A binder for this site had to cover exposed hydrophobic and aromatic side chains while also satisfying the polar groups among them, including amides and stretches of backbone that lose their water when another protein arrives. The target was a protein from a Candidatus Bathyarchaeota archaeon that contains a pyridoxamine 5'-phosphate oxidase N-terminal domain.

Target sequence: MSGSKEDAVREVMAHFQRQNIIQMATVEGDQPRVRPVTLIHLDDELYVITGARGGAETGKVRQIKENPKVEFYMAIQGEGGQGFVRGETVASIVDDPEFKERLYGEIDWASNYFDGPEDPSYVLLFMEPKAFHYRKPGEYDIVQVEVS

Starting binder, a miniprotein of 67 residues: SKEEKRLEKLMKETEEALDKGDKEKANKIARDLYDKGEVIKASIIMQTFLNEGKLKYNDLPKEMILD

Folding the sequences together gives this model.
């Protein structure tokens, strides 16, 4: 299914705008946690900008370090109505200071919440998708799309 | 459906507010949905007008984009 798989992944990825409102789920031990965050689509890759106000011990940062399995839900709208993308991901913290600075500069609202790209409360996640659960706008069925 | 028609009505009200430059009213519509737990509708409304350029991320409540 390599050609069909690649087409399905491309179709899902086309729904991501440069910045997307999503609901991000993490795991703390055996407790799921969920909150809204902004998903950034840059260079055909997915990132999340997040805060670490309590330093390295913020809940979501610690949760991801302990269990990097992260899922998100993104509602989508299209000609046929409503759909969604659920993304199964493995998240990792981005440590490259040049890339963090680049991504910080791509987001015009980041300076409302952080004191620049070197602010220790500015945390950047790379979201590596493993699978999508996709409902095309206007369709009933949910299609599972393997990425890797 | 009834829920789809309700979303369409709220989308129209939001667009009318934005066309008049009333970003506070547009944000209130989405915030009221969010506070009632209708997060999907709130997200669709905000994302639609972000995509159309009628809203900017600087106009949005923090708790909807960075929690």
């Amino acid at each position: 299914m390599s050609g069909s798989k690649e087409d399905a992944v491309r179709e899902v990825m086309a729904h991501f705008q440069r910045q997307n409102i999503i609901q991000m789920a993490t795991v703390e031990g055996d407790q799921p946690r969920v909150r809204p965050v902004t998903l950034i689509h840059l260079d055909d890759e997915l990132y999340v900008i997040t805060g670490a106000r309590g330093g390295a011990e913020t809940g979501k940062v610690r949760q991801i370090k302990e269990n990097p399995k992260v899922e998100f839900y993104m509602a989508i709208q299209g000609e046929g109505g409503q759909g969604f993308v659920r993304g199964e991901t493995v998240a990792s913290i981005v440590d490259d200071p040049e890339f963090k600075e680049r991504l910080y500069g791509e987001i015009d609202w980041a300076s409302n919440y952080f004191d620049g790209p070197e602010d220790p409360s500015y945390v950047l996640l790379f979201m590596e998708p493993k699978a999508f659960h996709y409902r095309k706008p206007g369709e009933y069925d949910i299609v599972q799309v393997e990425v890797s | 459906s009834k829920e789809e028609k309700r979303l369409e009505k709220l989308m129209k009200e939001t667009e009318e507010a934005l066309d008049k430059g009333d970003k506070e009213k547009a944000n209130k519509i989405a915030r009221d949905l969010y506070d009632k737990g209708e997060v999907i509708k709130a997200s669709i409304i905000m994302q639609t007008f972000l995509n159309e350029g009628k809203l900017k991320y600087n106009d949005l409540p923090k708790e909807m984009i960075l929690d």

All structures and outcomes here were computed, so statements about binding describe the predicted quality of an interface and were never checked by experiment.

In the starting model, the binder's third helix ran along the target from Q17 to Q23 and reached its Y73, A75, Q77 and Q82. The binder's fourth helix and adjoining loops met target P36, T38, W109, Y113 and F114. Each variant was made from the best design so far and compared with it.

## Variant 1: positions 34 and 65

The binder replacements Y34->A/I65->F ranked worse. Binder Y34 had only grazed target P36, whereas I65 had rested against target I21 and W109 and hydrogen-bonded to T38 through its backbone. The variant could not be placed reliably on the target. Either the loss of a ring at 34 or the added bulk at 65 may have been responsible.

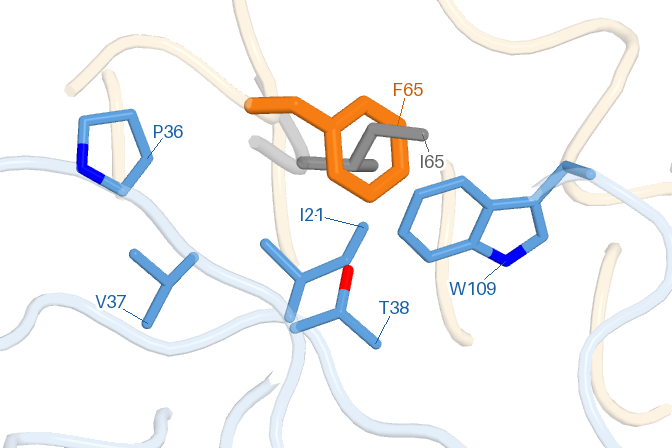
I65->F laid onto the earlier pose near target I21, T38 and W109, with the old side chain in gray, the new one in orange and target residues in blue. These views use one predicted model apiece and draw its polar contacts as dashes; a bond that most other predictions lack is treated as absent in the text.

## Variant 2: position 62

With K62->I, predicted binding was about the same. Binder K62 in the fourth helix had touched target Y113 while lying near the like charge of target R53. Isoleucine removed that pairing and kept the tyrosine contact, but binder Y57 lost its hydrogen bond to the backbone of target N20. Any electrostatic relief was apparently small or offset, and lysine stayed.

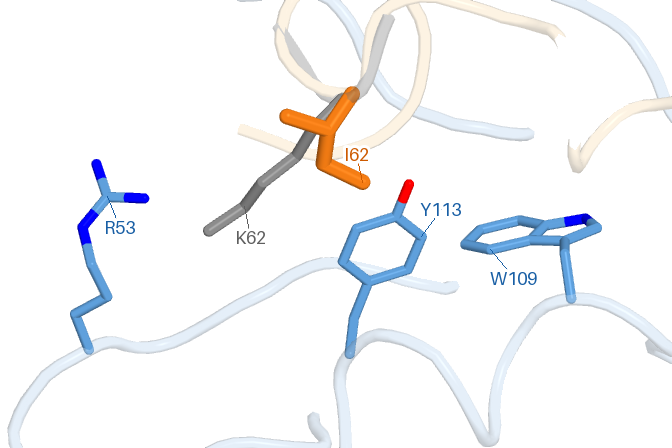
K62->I beside target R53, W109 and Y113.

## Variant 3: position 66

L66->F improved the modelled interface. Binder L66, at the end of the fourth helix, had nestled among target T50, W109, Y113 and F114. Phenylalanine kept these neighbors and also reached target I49 and A52, although binder I65 lost touch with target I21. The larger, flat ring probably filled this aromatic hollow more completely. F66 was carried forward.

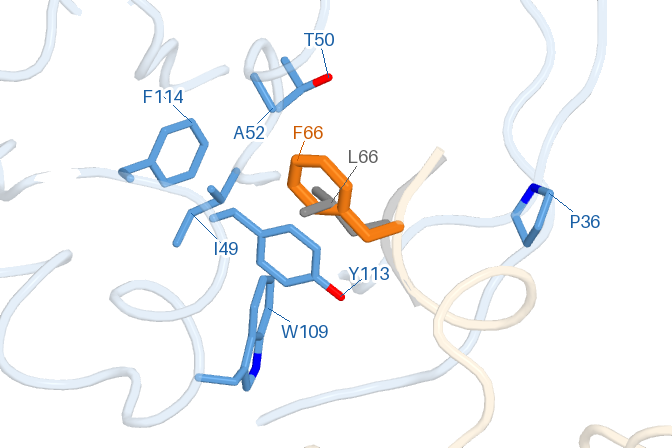
L66->F among target I49, T50, A52, W109, Y113 and F114.

## Variant 4: position 65

I65->S ranked worse and gave no dependable binding pose. The backbone of binder I65 had hydrogen-bonded to target T38. Serine has the same backbone groups, so those bonds alone do not explain the result. The branched hydrophobic side chain may have been needed to hold this segment in place.

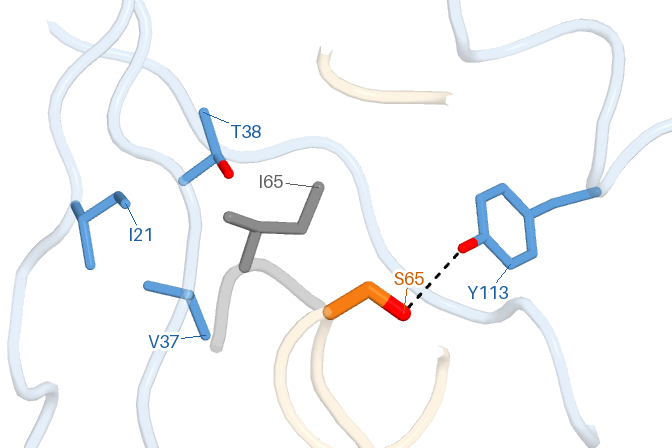
I65->S near target I21, V37, T38 and Y113.

## Variant 5: positions 47 and 51

Predicted binding was far weaker after Q47->E/N51->I, both in the third helix. Binder Q47 had hydrogen-bonded to the backbone of target Q19 and I21, and binder N51 had leaned on target Q17. The variant's placement was uncertain. Glutamate cannot donate a hydrogen bond as glutamine does, and isoleucine offers nothing to polar neighbors, so either could have contributed.

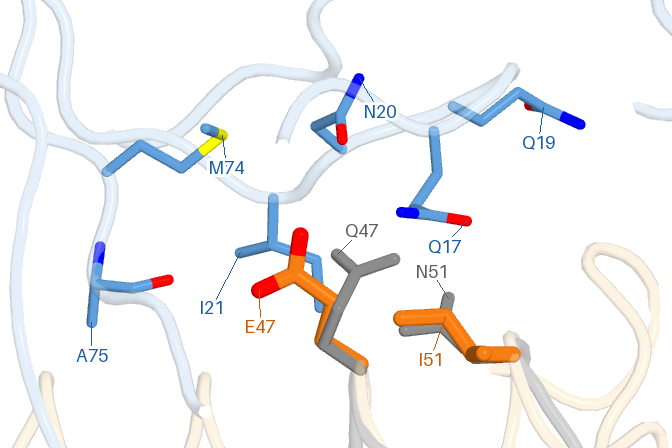
Q47->E/N51->I laid onto the earlier pose near target Q17, Q19, N20 and I21.

## Variant 6: position 47

The single replacement Q47->D ranked worse, again without a trustworthy pose. Aspartate is shorter than glutamine, negatively charged and unable to donate to a backbone carbonyl. Together with the glutamate variant, this suggested that the target backbone around Q19 and I21 favored a neutral amide over an acid at this binder position.

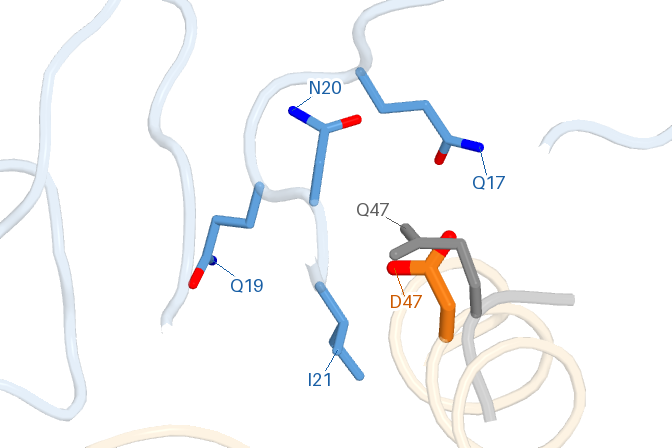
Q47->D beside target Q17, Q19, N20 and I21.

## Variant 7: position 50

The modelled interface deteriorated sharply with L50->D. Binder L50, about a helical turn beyond Q47, had lain against target I21, and the variant had no well-defined position on the target. A carboxylate next to that hydrocarbon side chain would probably lose water without finding a compensating partner.

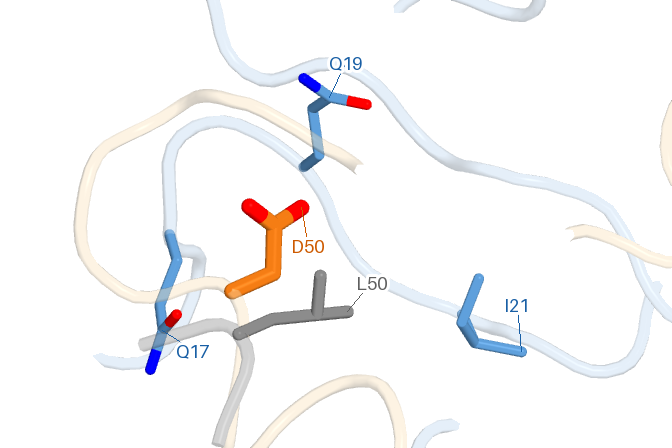
L50->D near target Q17, Q19 and I21.

## Variant 8: positions 44 and 60

I44->M/L60->Y ranked worse. Binder I44 had touched target A75 and Q82, and methionine added Q77. Binder L60 had brushed target I21, while tyrosine found no lasting partner. Elsewhere, binder S43 gained a hydrogen bond to target Q23, and binder M46 and I65 reached target I21, but binder Y57 lost its bond to the target N20 backbone. These contacts did not clearly explain the decline, a reminder that touching more residues need not improve a design.

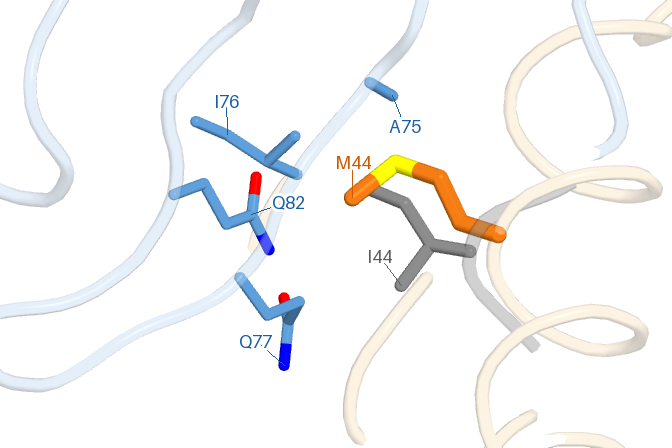
I44->M next to target A75, Q77 and Q82.

## Variant 9: positions 50 and 65

For L50->I/I65->Q, predicted binding was weaker. Binder L50 had covered target I21, and the I65 backbone had paired with target T38. Neither contact could be assessed afterward because the pose was unreliable. Isoleucine changed the branching at 50, and glutamine made 65 polar. The earlier serine result cast suspicion on 65, but the effects could not be separated.

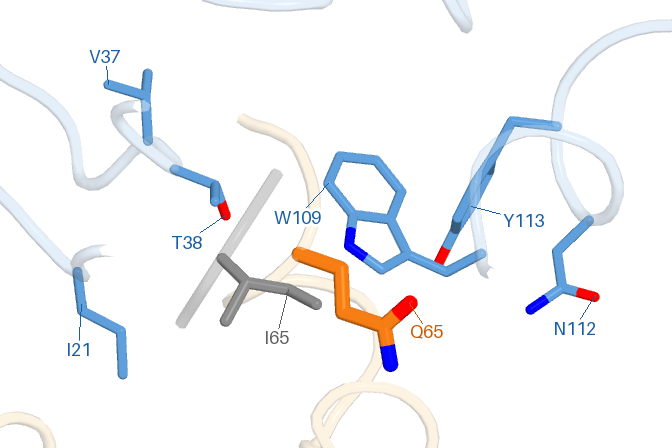
I65->Q near target I21, T38, W109 and Y113.

## Variant 10: positions 56 and 61

K56->G/P61->L ranked far better. Neither binder K56, in the loop before the fourth helix, nor P61, within that helix, had made a persistent target contact. Now the G56 backbone hydrogen-bonded to target N112 and Y113, and L61 lay against target W109 and Y113.

The pose shifted as well. Binder I40 moved from target Y73 to A75, and binder I44 left target A75 and Q82. Binder M46 and Q47 gained contact with target I21 and N20, respectively. Glycine may have let the loop approach more closely, while leucine supplied a hydrophobic surface for the aromatic rings and freed the backbone from proline's constraint. Neither could be credited alone, and both were carried forward.

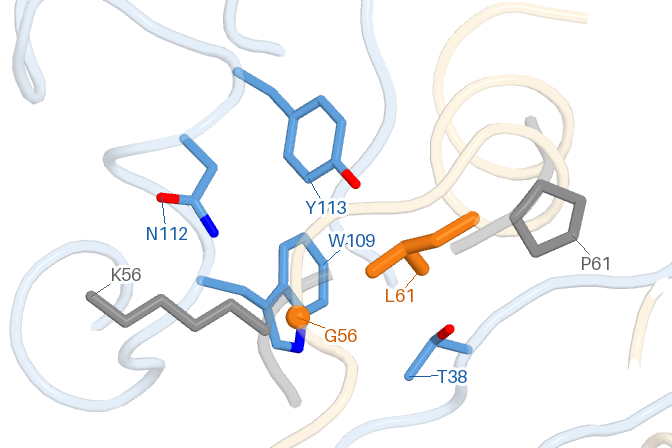
K56->G/P61->L with the old binder laid onto the new pose, near target W109, N112 and Y113.

## Variant 11: positions 34 and 57

The ranking was essentially unchanged by Y34->W/Y57->R. In the binder's second helix, tryptophan kept the contact Y34 had made with target P36 and extended to I21. In the loop, binder Y57 had rested on target N112 and Y113, whereas arginine touched and hydrogen-bonded to N112 but left Y113. Gains and losses may have balanced, and both tyrosines were retained.

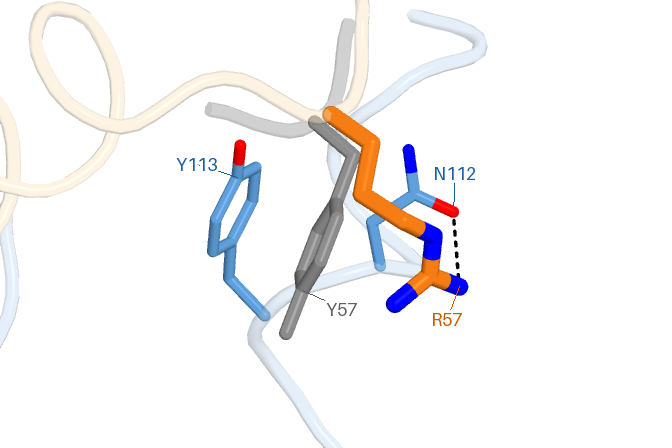
Y57->R beside target N112 and Y113.

## Variant 12: position 44

I44->A weakened predicted binding. Binder I44 had reached target Q77 in the shifted pose, and alanine made no stable contact. Farther away, binder G56 lost its hydrogen bond to target Y113, and binder F66 lost touch with target A52. Isoleucine may therefore have acted as a prop that helped seat the whole binder.

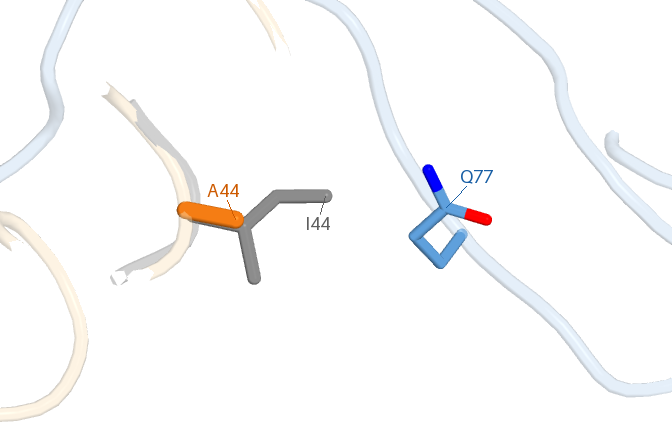
I44->A opposite target Q77.

## Variant 13: position 40

The modelled interface deteriorated with I40->L. Both side chains touched target A75 from the third helix, and binder L50 even gained contacts with target I21 and W109. However, binder Y34 left target P36, and G56 lost its backbone bonds to target N112 and Y113. Moving the side chain's branch point outward may have nudged the binder enough to disturb those distant contacts.

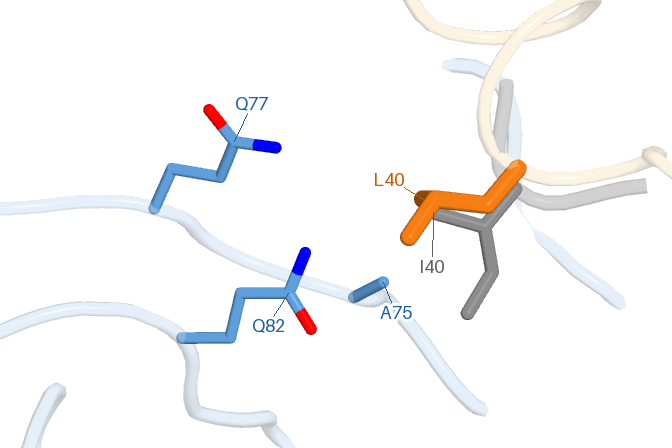
I40->L near target A75, Q77 and Q82.

## Variant 14: position 40

I40->V ranked about level with the best design so far. Valine preserved the contact with target A75. Like isoleucine, and unlike leucine, it branches at the beta carbon, which suggested that shape near the binder backbone mattered more here than size. Isoleucine remained in place.

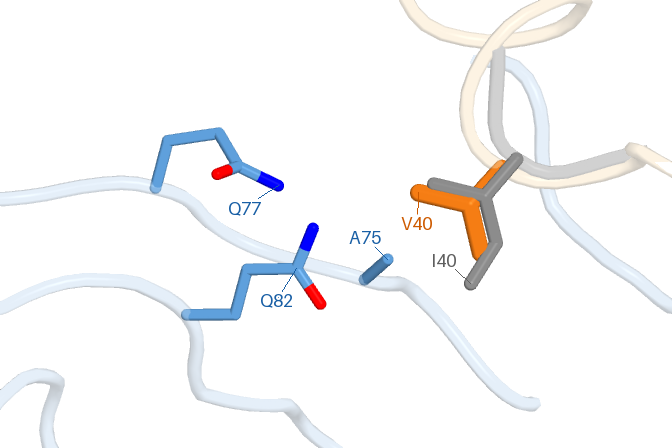
I40->V near target A75, Q77 and Q82.

## Variant 15: positions 43 and 56

S43->V/G56->M ranked worse. Valine touched target I21, as binder S43 had. Methionine reached target D108 and W109 and kept the backbone bond to N112, but the bond to Y113 disappeared. Binder Q47 gained contacts with target Q17 and Q19, and binder L50 with target I21, while binder Y34 lost target P36. A side chain at 56 may have displaced the loop, though a contribution from valine could not be excluded.

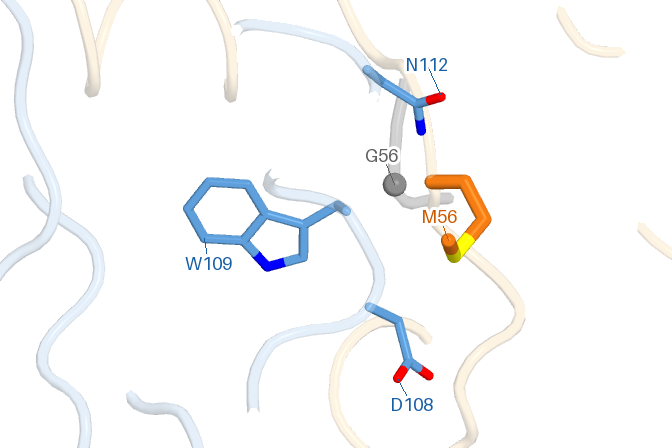
G56->M beside target D108, W109 and N112.

## Variant 16: positions 34 and 46

Y34->F/M46->R made predicted binding far weaker and left the pose unresolved. Binder Y34 had contacted target P36, and M46 had lain against target I21. Phenylalanine removed only a hydroxyl, whereas arginine brought a charge to a hydrophobic contact. Arginine was thus the likelier cause, although it was not tested alone.

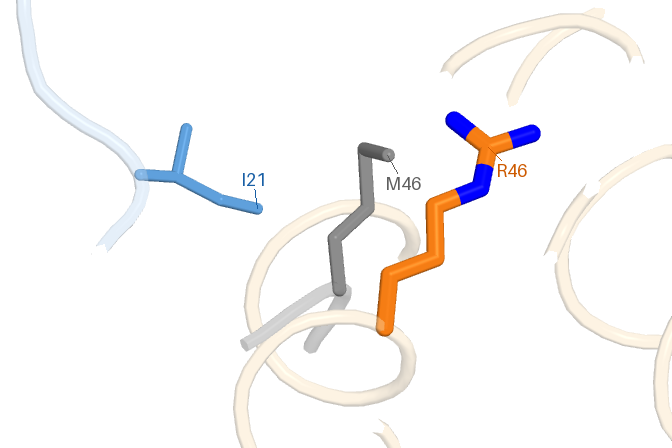
M46->R next to target I21.

## Variant 17: position 65

I65->R ranked far worse, with no credible placement on the target. In the shifted pose, binder I65 had sat among target T50, W109, Y113 and F114, with its backbone hydrogen-bonded to target T50, G51 and K60. A long, charged side chain probably fitted poorly in this hollow, and the nearby lysine may have repelled it.

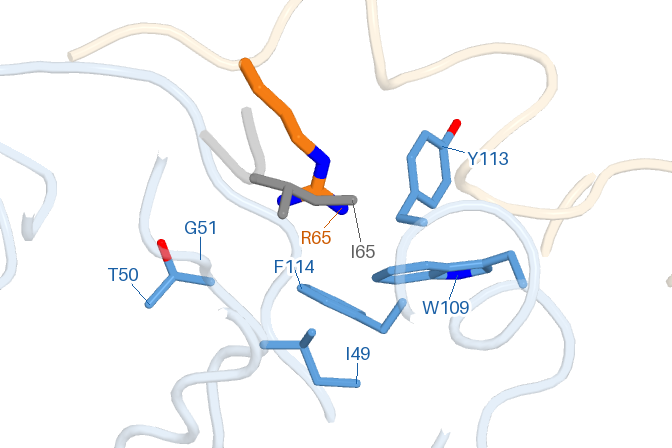
I65->R laid onto the earlier pose among target T50, G51, W109, Y113 and F114.

## What the target favors

The best design overall was variant 10, which carried K56->G/P61->L/L66->F. It ranked far better than the starting binder, and its interface was predicted with confidence.

Final sequence: SKEEKRLEKLMKETEEALDKGDKEKANKIARDLYDKGEVIKASIIMQTFLNEGKLGYNDLLKEMIFD

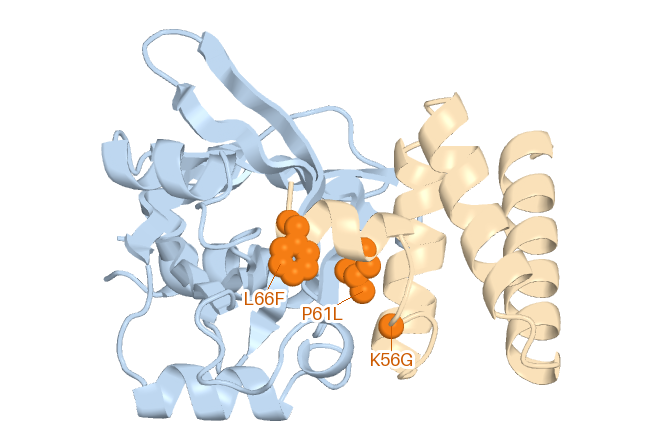
The final complex, with the target in pale blue, the binder in pale orange and side chains that differ from the start as orange spheres.

The predictions favored hydrophobic coverage of target W109, Y113 and F114, supplied by leucine at binder position 61, isoleucine at 65 and phenylalanine at 66. Every variant that replaced I65 ranked worse, whether the substitute was aromatic, polar or charged. Glycine at 56, introduced together with L61, was favored in the loop whose backbone bonded to target N112 and Y113.

Along the binder's third helix, the models favored a neutral amide at 47 facing the target backbone, with methionine at 46 and leucine at 50 beside the target's Q19 to I21 stretch. They preferred a beta-branched residue at 40 against target A75, and isoleucine over alanine at 44 against target Q77. Binder positions 57 and 62 appeared more tolerant.

The changes to avoid, on these predictions, were acids at 47 or 50, arginine at 65 and probably at 46, and replacements that gained local contacts while costing the binder's loop its backbone hydrogen bonds to the target.